This site on bacterial guanylate kinase poses a mixed chemical problem. The edge of a β-strand offers backbone hydrogen bonds, while the surfaces beside it mingle greasy side chains with charged ones. Here a 77-residue minibinder is mutated against that site, each round starting from the best version so far, the working design. All structures and binding effects are computed, and none is measured.

Target sequence: MKGSLFIISAPSGGGKGTLIREVLKRLDNVVLSVSFTTRPMRQGEEHGKDYFFVSHEEFKRLIEEGEFLEYAEVHGNFYGTSRKIVEDKLNQGYDVILEIDVQGAAAVKKLAPQSISIFILPPSYEVLRKRLLKRGTETAESLKTRLENARREVKCYKDFDYVVINDKLSDATKALLAIFLAERQKLSRQASKVEPIIESFDND

Starting binder: QSPIYFGFISDEEVGASFEEKPDKEYYSQMTIEELEVYLAMLEFLLKRAEGRASEEMLDILREQIALVEEVLKEKRQ

Structure prediction before any mutation:
């Protein structure tokens, strides 16, 4: 049975990475799509785990070979999701998480309407602001920009199939897990198991 | 600073999305290597989009390709 593509987005600072890690710990047959990038590896990152770190020439070659199902540029740094890796995992029965921003989510949803889109919301603007301040890595100007982006981005919630409110980590984790488990129960996901069961009622 | 995002490419549908369309000044801050990757992205998408995407999308891709090529020409002399 083929797995499903899950698109998970949040406003800047919304905590999607923590929730995704909790899902990956607790649910079997779910993988995160590891992107390719041209940005340099940072201290504490690992090739093949955080990203596949490649040269500009390698990235260009992968583009020309049709390797990516989606790709983006952010201030001279390039990011791409491998079509082959994602399709291979889906065909093996894994659910695949694509962690992307709201604009990317809208694009992917148009191109893959059977994908499941989930938006992670903080419980309020003030909680989001406090979370961003606690990170301590932002200039005042950068913080202002991220908050303005978050105000715009949260209005995109109407475009998503599901919303998960990230207040208490435990409750948000349960909600996110419930979505994955429920999607696995759709008839299209269960057809091969159901058919022999139904046939067993006819063999008398 | 907002990310600039390209769309999703599939056999059935091709699209691109920009949070804000880059202008010549944006591209002028990029290196030749970065512009060459960016050009490859746009050209591959245009090739896949012909006959499938709206004329509006094709025009956007052609416009962006022309901007990148102009900047590359200027940087290469």

Round 1 puts glutamate in place of the binder's Ala40, which rests against target Lys60 and Ile63, and alanine in place of Leu45, which grazes target Tyr71. Would you keep this variant or drop it?

Prediction: Drop it; modelled binding suffers badly, and no reliable pose emerges. A charge crowded against Ile63 may be responsible, though losing the leucine could also matter.

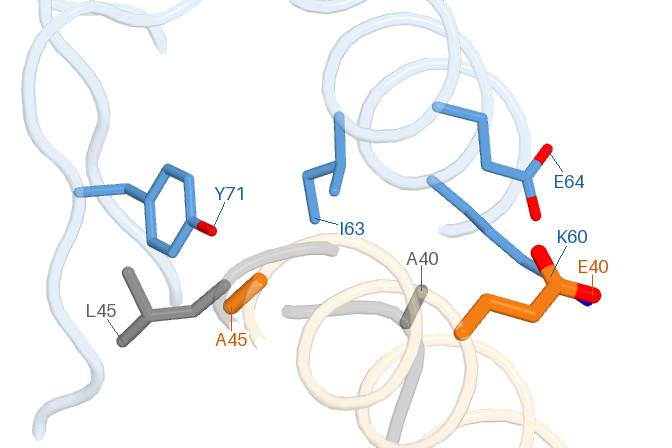
Glutamate in place of Ala40 and alanine in place of Leu45, overlaid on the earlier pose, with old side chains gray, new ones orange and target Lys60, Ile63, Glu64 and Tyr71 blue. The close-ups each come from a single predicted structure, whose polar contacts are dashed; the text goes by what most predictions agree on, which may be fewer bonds.

Round 2 tries methionine in place of Phe8 and threonine in place of both Ser17 and Tyr26. Phe8 touches target Leu69 and Leu111, Ser17 has no regular partner, and Tyr26 hydrogen-bonds to target Glu73. Would ordering this give you a better binder?

Prediction: No, a worse one is expected. Its placement is uncertain, but removing two aromatic rings from the interface is a plausible cost.

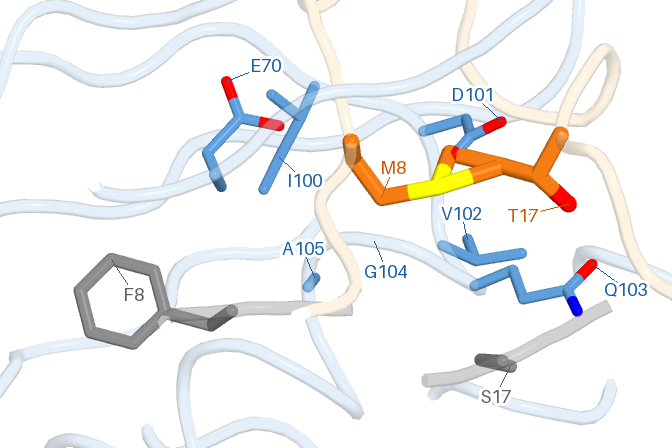
Methionine in place of Phe8 and threonine in place of Ser17, overlaid on the earlier pose near target Glu70, Ile100 and Gly104.

Round 3 puts tryptophan in place of both Glu13, which touches target Leu111, and Met41, which nestles among target Ile63, Tyr71 and Phe78. Would this be preferred over the working design?

Prediction: No, the working design is predicted to bind far better. The variant finds no convincing pose, perhaps because a rigid indole cannot fit where flexible methionine does.

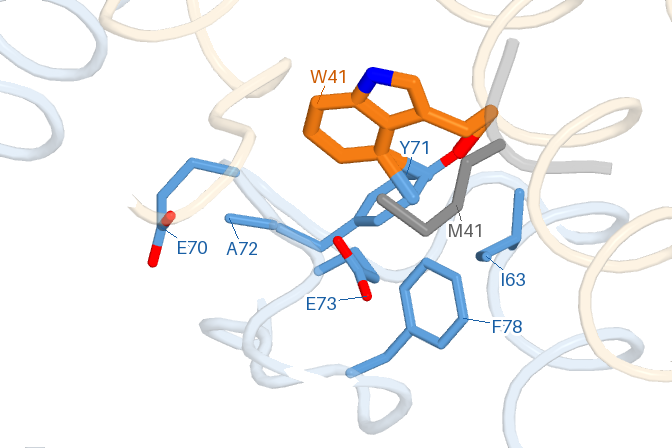
Tryptophan in place of Met41, among target Ile63, Tyr71 and Phe78.

Round 4 brings tyrosine in place of Phe8, the ring against target Leu69 and Leu111, and isoleucine in place of Gly15, which has no lasting contact. Which way does this push binding?

Prediction: Downward, with no dependable modelled pose. A hydroxyl may be unwelcome among leucines, or the branched isoleucine may fit poorly.

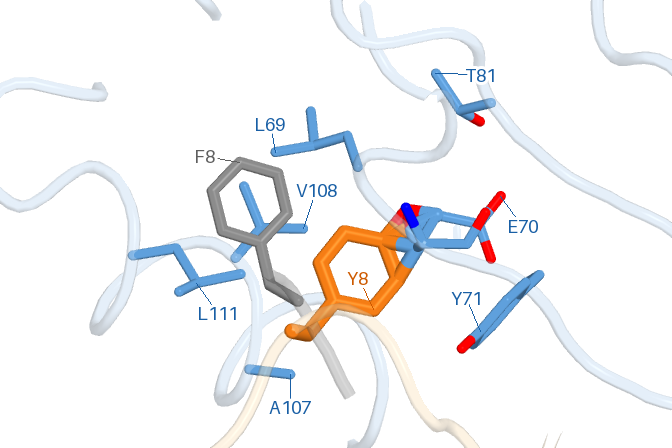
Tyrosine in place of Phe8, beside target Leu69, Val108 and Leu111.

Round 5 puts phenylalanine in place of Tyr5 and aspartate in place of Glu13. Tyr5 hydrogen-bonds to target Glu70 and touches target Ala72, Gln103, Gly104 and Ala107, while Glu13 meets target Leu111. Keep it or drop it?

Prediction: Keep it; computed binding improves greatly, and both mutations enter the working design. Asp13 still touches Leu111. Phe5 now lies against target Tyr71 and pairs its backbone with target Glu73, while binder Phe6 leaves Tyr71 for target Glu70, Gly104 and Ala107. This exchange suggests that the strand slips into a better register once the hydroxyl is gone, although neither mutation is tested alone.

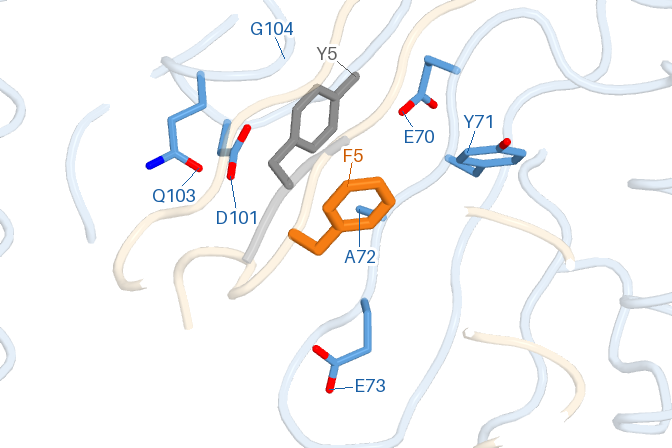
Phenylalanine in place of Tyr5, with target Glu70, Tyr71, Ala72 and Glu73.

Round 6 tries leucine in place of Gln1, aspartate in place of Glu19 and glutamate in place of Phe44. Gln1 touches target His75, Glu19 forms a salt bridge with target Arg152, and Phe44 covers target Ile63, Glu64 and Gly66. Would ordering this get you a better binder?

Prediction: No, a far worse one is expected, with no trustworthy pose. Trading a greasy ring for an acid beside Glu64 is a likely culprit.

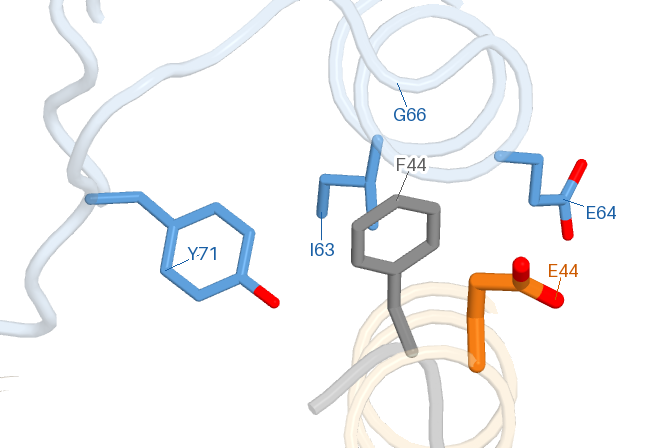
Glutamate in place of Phe44, overlaid on the earlier pose near target Ile63, Glu64 and Gly66.

Round 7 puts lysine in place of Tyr26, the hydrogen-bond partner of target Glu73, and serine in place of Glu33, which leans on target His56. Is this variant preferable for engaging the target?

Prediction: No, the working design binds far better in the model. Lys26 forms a salt bridge with Glu73 and Ser33 still reaches His56, but the binder shifts, and its Phe5 loses both the Tyr71 contact and the backbone bond to Glu73. The new charge pair apparently cannot make up for disturbed strand pairing.

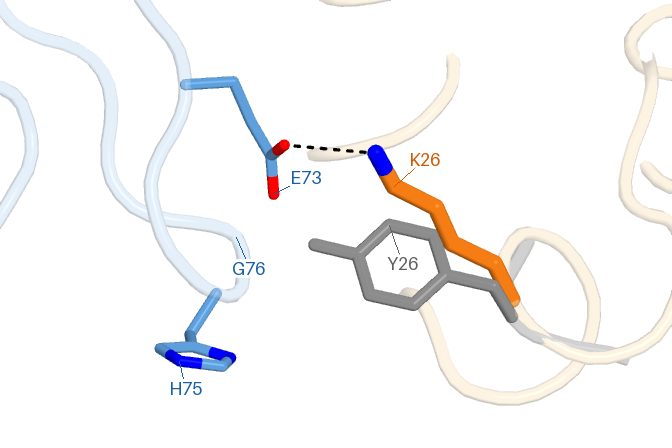
Lysine in place of Tyr26, near target Glu73, His75 and Gly76.

Round 8 brings phenylalanine in place of Tyr26, aspartate in place of Glu33 and glutamine in place of Glu34. The tyrosine bonds to target Glu73, both glutamates touch target His56, and Glu34 also meets target Phe78. In which direction does binding move?

Prediction: Sharply downward, as computed. Asp33 keeps its contact and Gln34 adds a hydrogen bond to the backbone of target Gly76, but Phe26 hardly reaches Glu73. The missing tyrosine hydroxyl is a reasonable suspect.

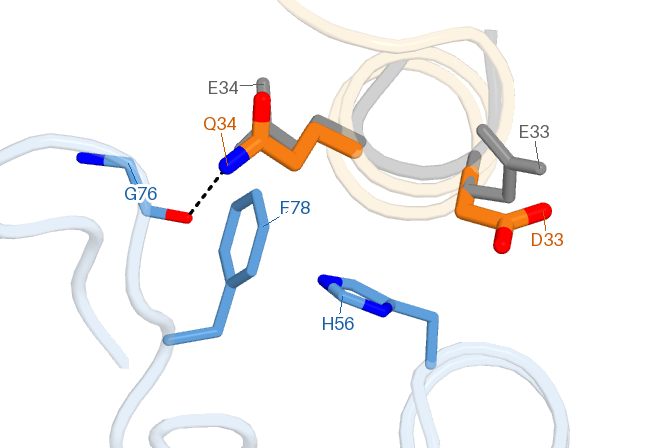
Glutamine in place of Glu34 and aspartate in place of Glu33, with target His56, Gly76 and Phe78.

Round 9 puts lysine in place of Glu19, which pairs with target Arg152, and tyrosine in place of Phe44, which lies over target Ile63, Glu64 and Gly66. Would you keep it?

Prediction: Either way; predicted binding barely shifts, and the working design stands. Tyr44 still covers Ile63 and Gly66, while Lys19 sits near the like-charged Arg152. The salt bridge therefore seems dispensable, and either ring appears to serve.

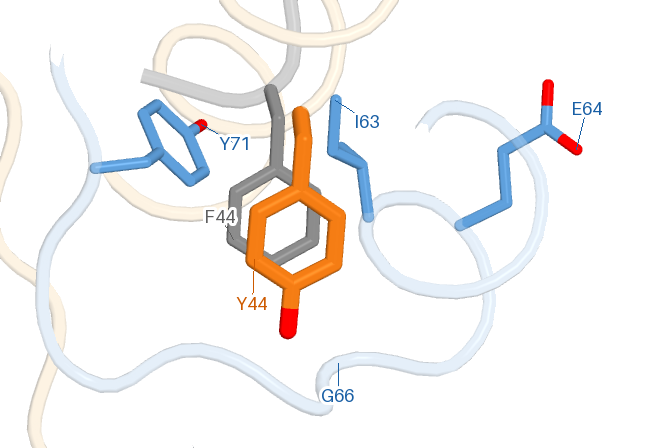
Tyrosine in place of Phe44, with target Ile63, Glu64, Gly66 and Tyr71.

Round 10 tries lysine in place of Gly7, whose backbone pairs with target Tyr71, and isoleucine in place of Glu34, which contacts target His56 and Phe78. Would this be a better binder to order?

Prediction: No, it is expected to be far worse. With no settled pose, the contacts cannot say whether the added charge on the strand or the branched residue in the helix is responsible.

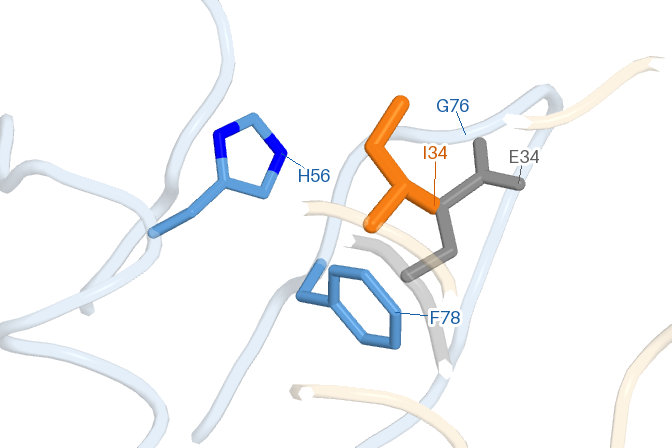
Isoleucine in place of Glu34, near target His56, Gly76 and Phe78.

Round 11 puts leucine in place of Tyr26, which bonds to target Glu73, and glycine in place of Ala40, which touches target Ile63. Would you prefer this to the working design?

Prediction: No, the working design has far better computed binding, and the variant cannot be placed reliably. Leucine cannot supply the hydrogen bond, and glycine probably loosens the helix.

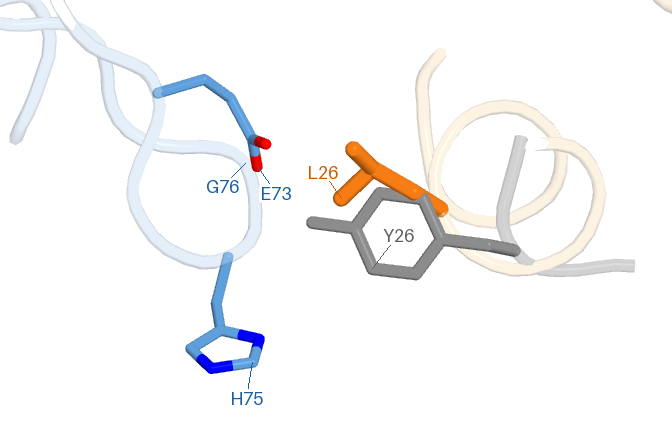
Leucine in place of Tyr26, overlaid on the earlier pose near target Glu73, His75 and Gly76.

Round 12 brings lysine in place of Glu12, glutamine in place of Glu34 and threonine in place of Leu45. Glu12 has no consistent partner, Glu34 touches target His56 and Phe78, and Leu45 rests on target Tyr71. Where does this push binding?

Prediction: Upward in the model, and all three mutations carry forward. Lys12 stays free of the target, Gln34 bonds to the backbone of target Gly76, and Thr45 hydrogen-bonds to Tyr71. The new bonds plausibly explain the gain, which also suggests that Gln34 is not the trouble in round 8.

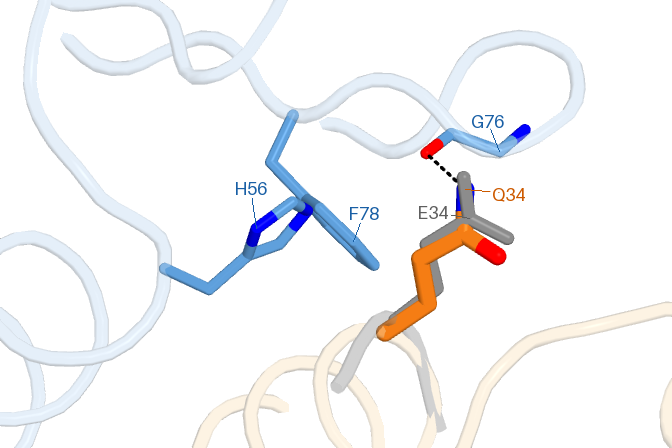
Glutamine in place of Glu34, with target His56, Gly76 and Phe78.

Round 13 puts alanine in place of Pro3, which touches target Ala72 and Asp101, and phenylalanine in place of Met30, which touches target Glu73. Keep or drop?

Prediction: Either way; modelled binding stays about level, so neither mutation is retained. Ala3 only brushes the surface, while Phe30 spreads across target Glu73, His75 and Gly76. The changes may cancel, or both may matter little.

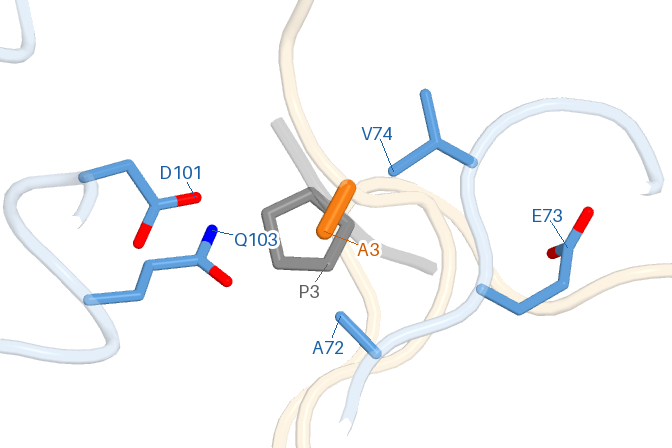
Alanine in place of Pro3, near target Ala72, Val74 and Asp101.

Round 14 tries methionine in place of Gly7, the backbone partner of target Tyr71, and asparagine in place of Glu19, now only skimming target Gln103 and Arg152. Would ordering this improve on what you have?

Prediction: No, an equivalent binder is expected, and the working design stays. Asn19 settles against Gln103, Met7 makes only glancing contact, and binder Tyr38 loses its hydrogen bond to target Glu73. The contacts do not clearly explain why these losses cost so little.

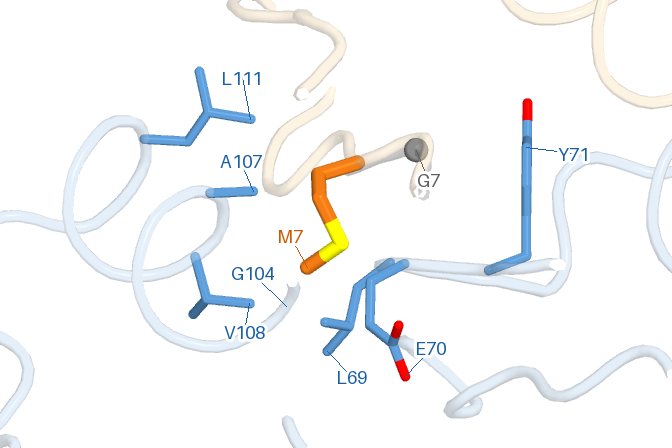
Methionine in place of Gly7, near target Leu69, Glu70 and Tyr71.

Round 15 puts glycine in place of Asp13, which touches target Leu111, and tyrosine in place of Gly15, which scarcely reaches that leucine. Would this variant be preferred?

Prediction: Yes, it is predicted to bind better, and both mutations are kept. Gly13 nearly lets go of Leu111, but Tyr15 lies on target Gly104 and Ala107, and binder Phe6 gains contact with target Ile100. The small residues on that target helix probably leave room for a flat ring, though Gly13 may contribute too.

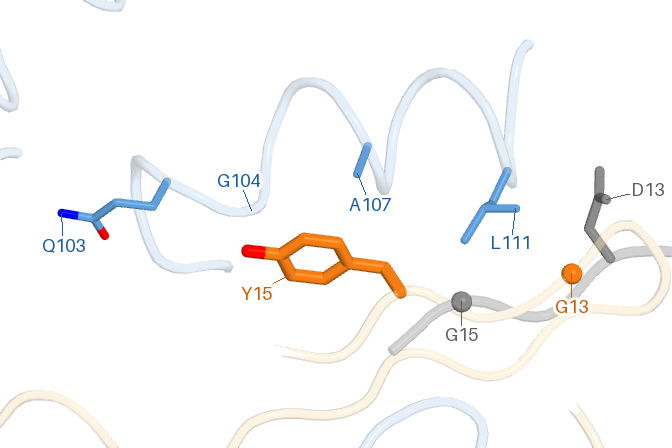
Tyrosine in place of Gly15 and glycine in place of Asp13, with target Gln103, Gly104, Ala107 and Leu111.

That variant is the best overall, with a confidently modelled interface and far better predicted binding than the start. It carries Phe5, Lys12, Gly13, Tyr15, Gln34 and Thr45.

Final binder: QSPIFFGFISDKGVYASFEEKPDKEYYSQMTIEQLEVYLAMLEFTLKRAEGRASEEMLDILREQIALVEEVLKEKRQ

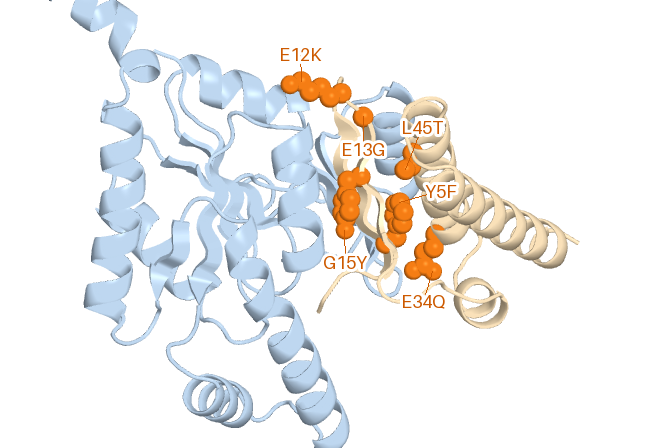
The whole final complex, with the target pale blue, the binder pale orange and side chains that differ from the start as orange spheres.

The predictions favor a binder strand, residues 4 to 9, that pairs with the backbone of target Leu69, Tyr71 and Glu73 and presents phenylalanines at 5, 6 and 8. Nearby, they favor tyrosine at 15 over target Gly104 and Ala107, and tyrosine at 26 to bond with Glu73. On the binder's helix, the favored set is small Ala40, hydrophobic Val37 and Met41, and an aromatic ring at 44, facing the patch around target Ile63, Tyr71 and Phe78. Neutral hydrogen bonders, Gln34 and Thr45, flank that set.

Because the mutations come in groups, the warnings are inferences. The predictions argue against replacing binder Tyr26 or Phe8, putting acids at 40 or 44, and forcing a bulky ring into 41. They appear to reward strand pairing, snug packing and well-placed hydrogen bonds more than salt bridges.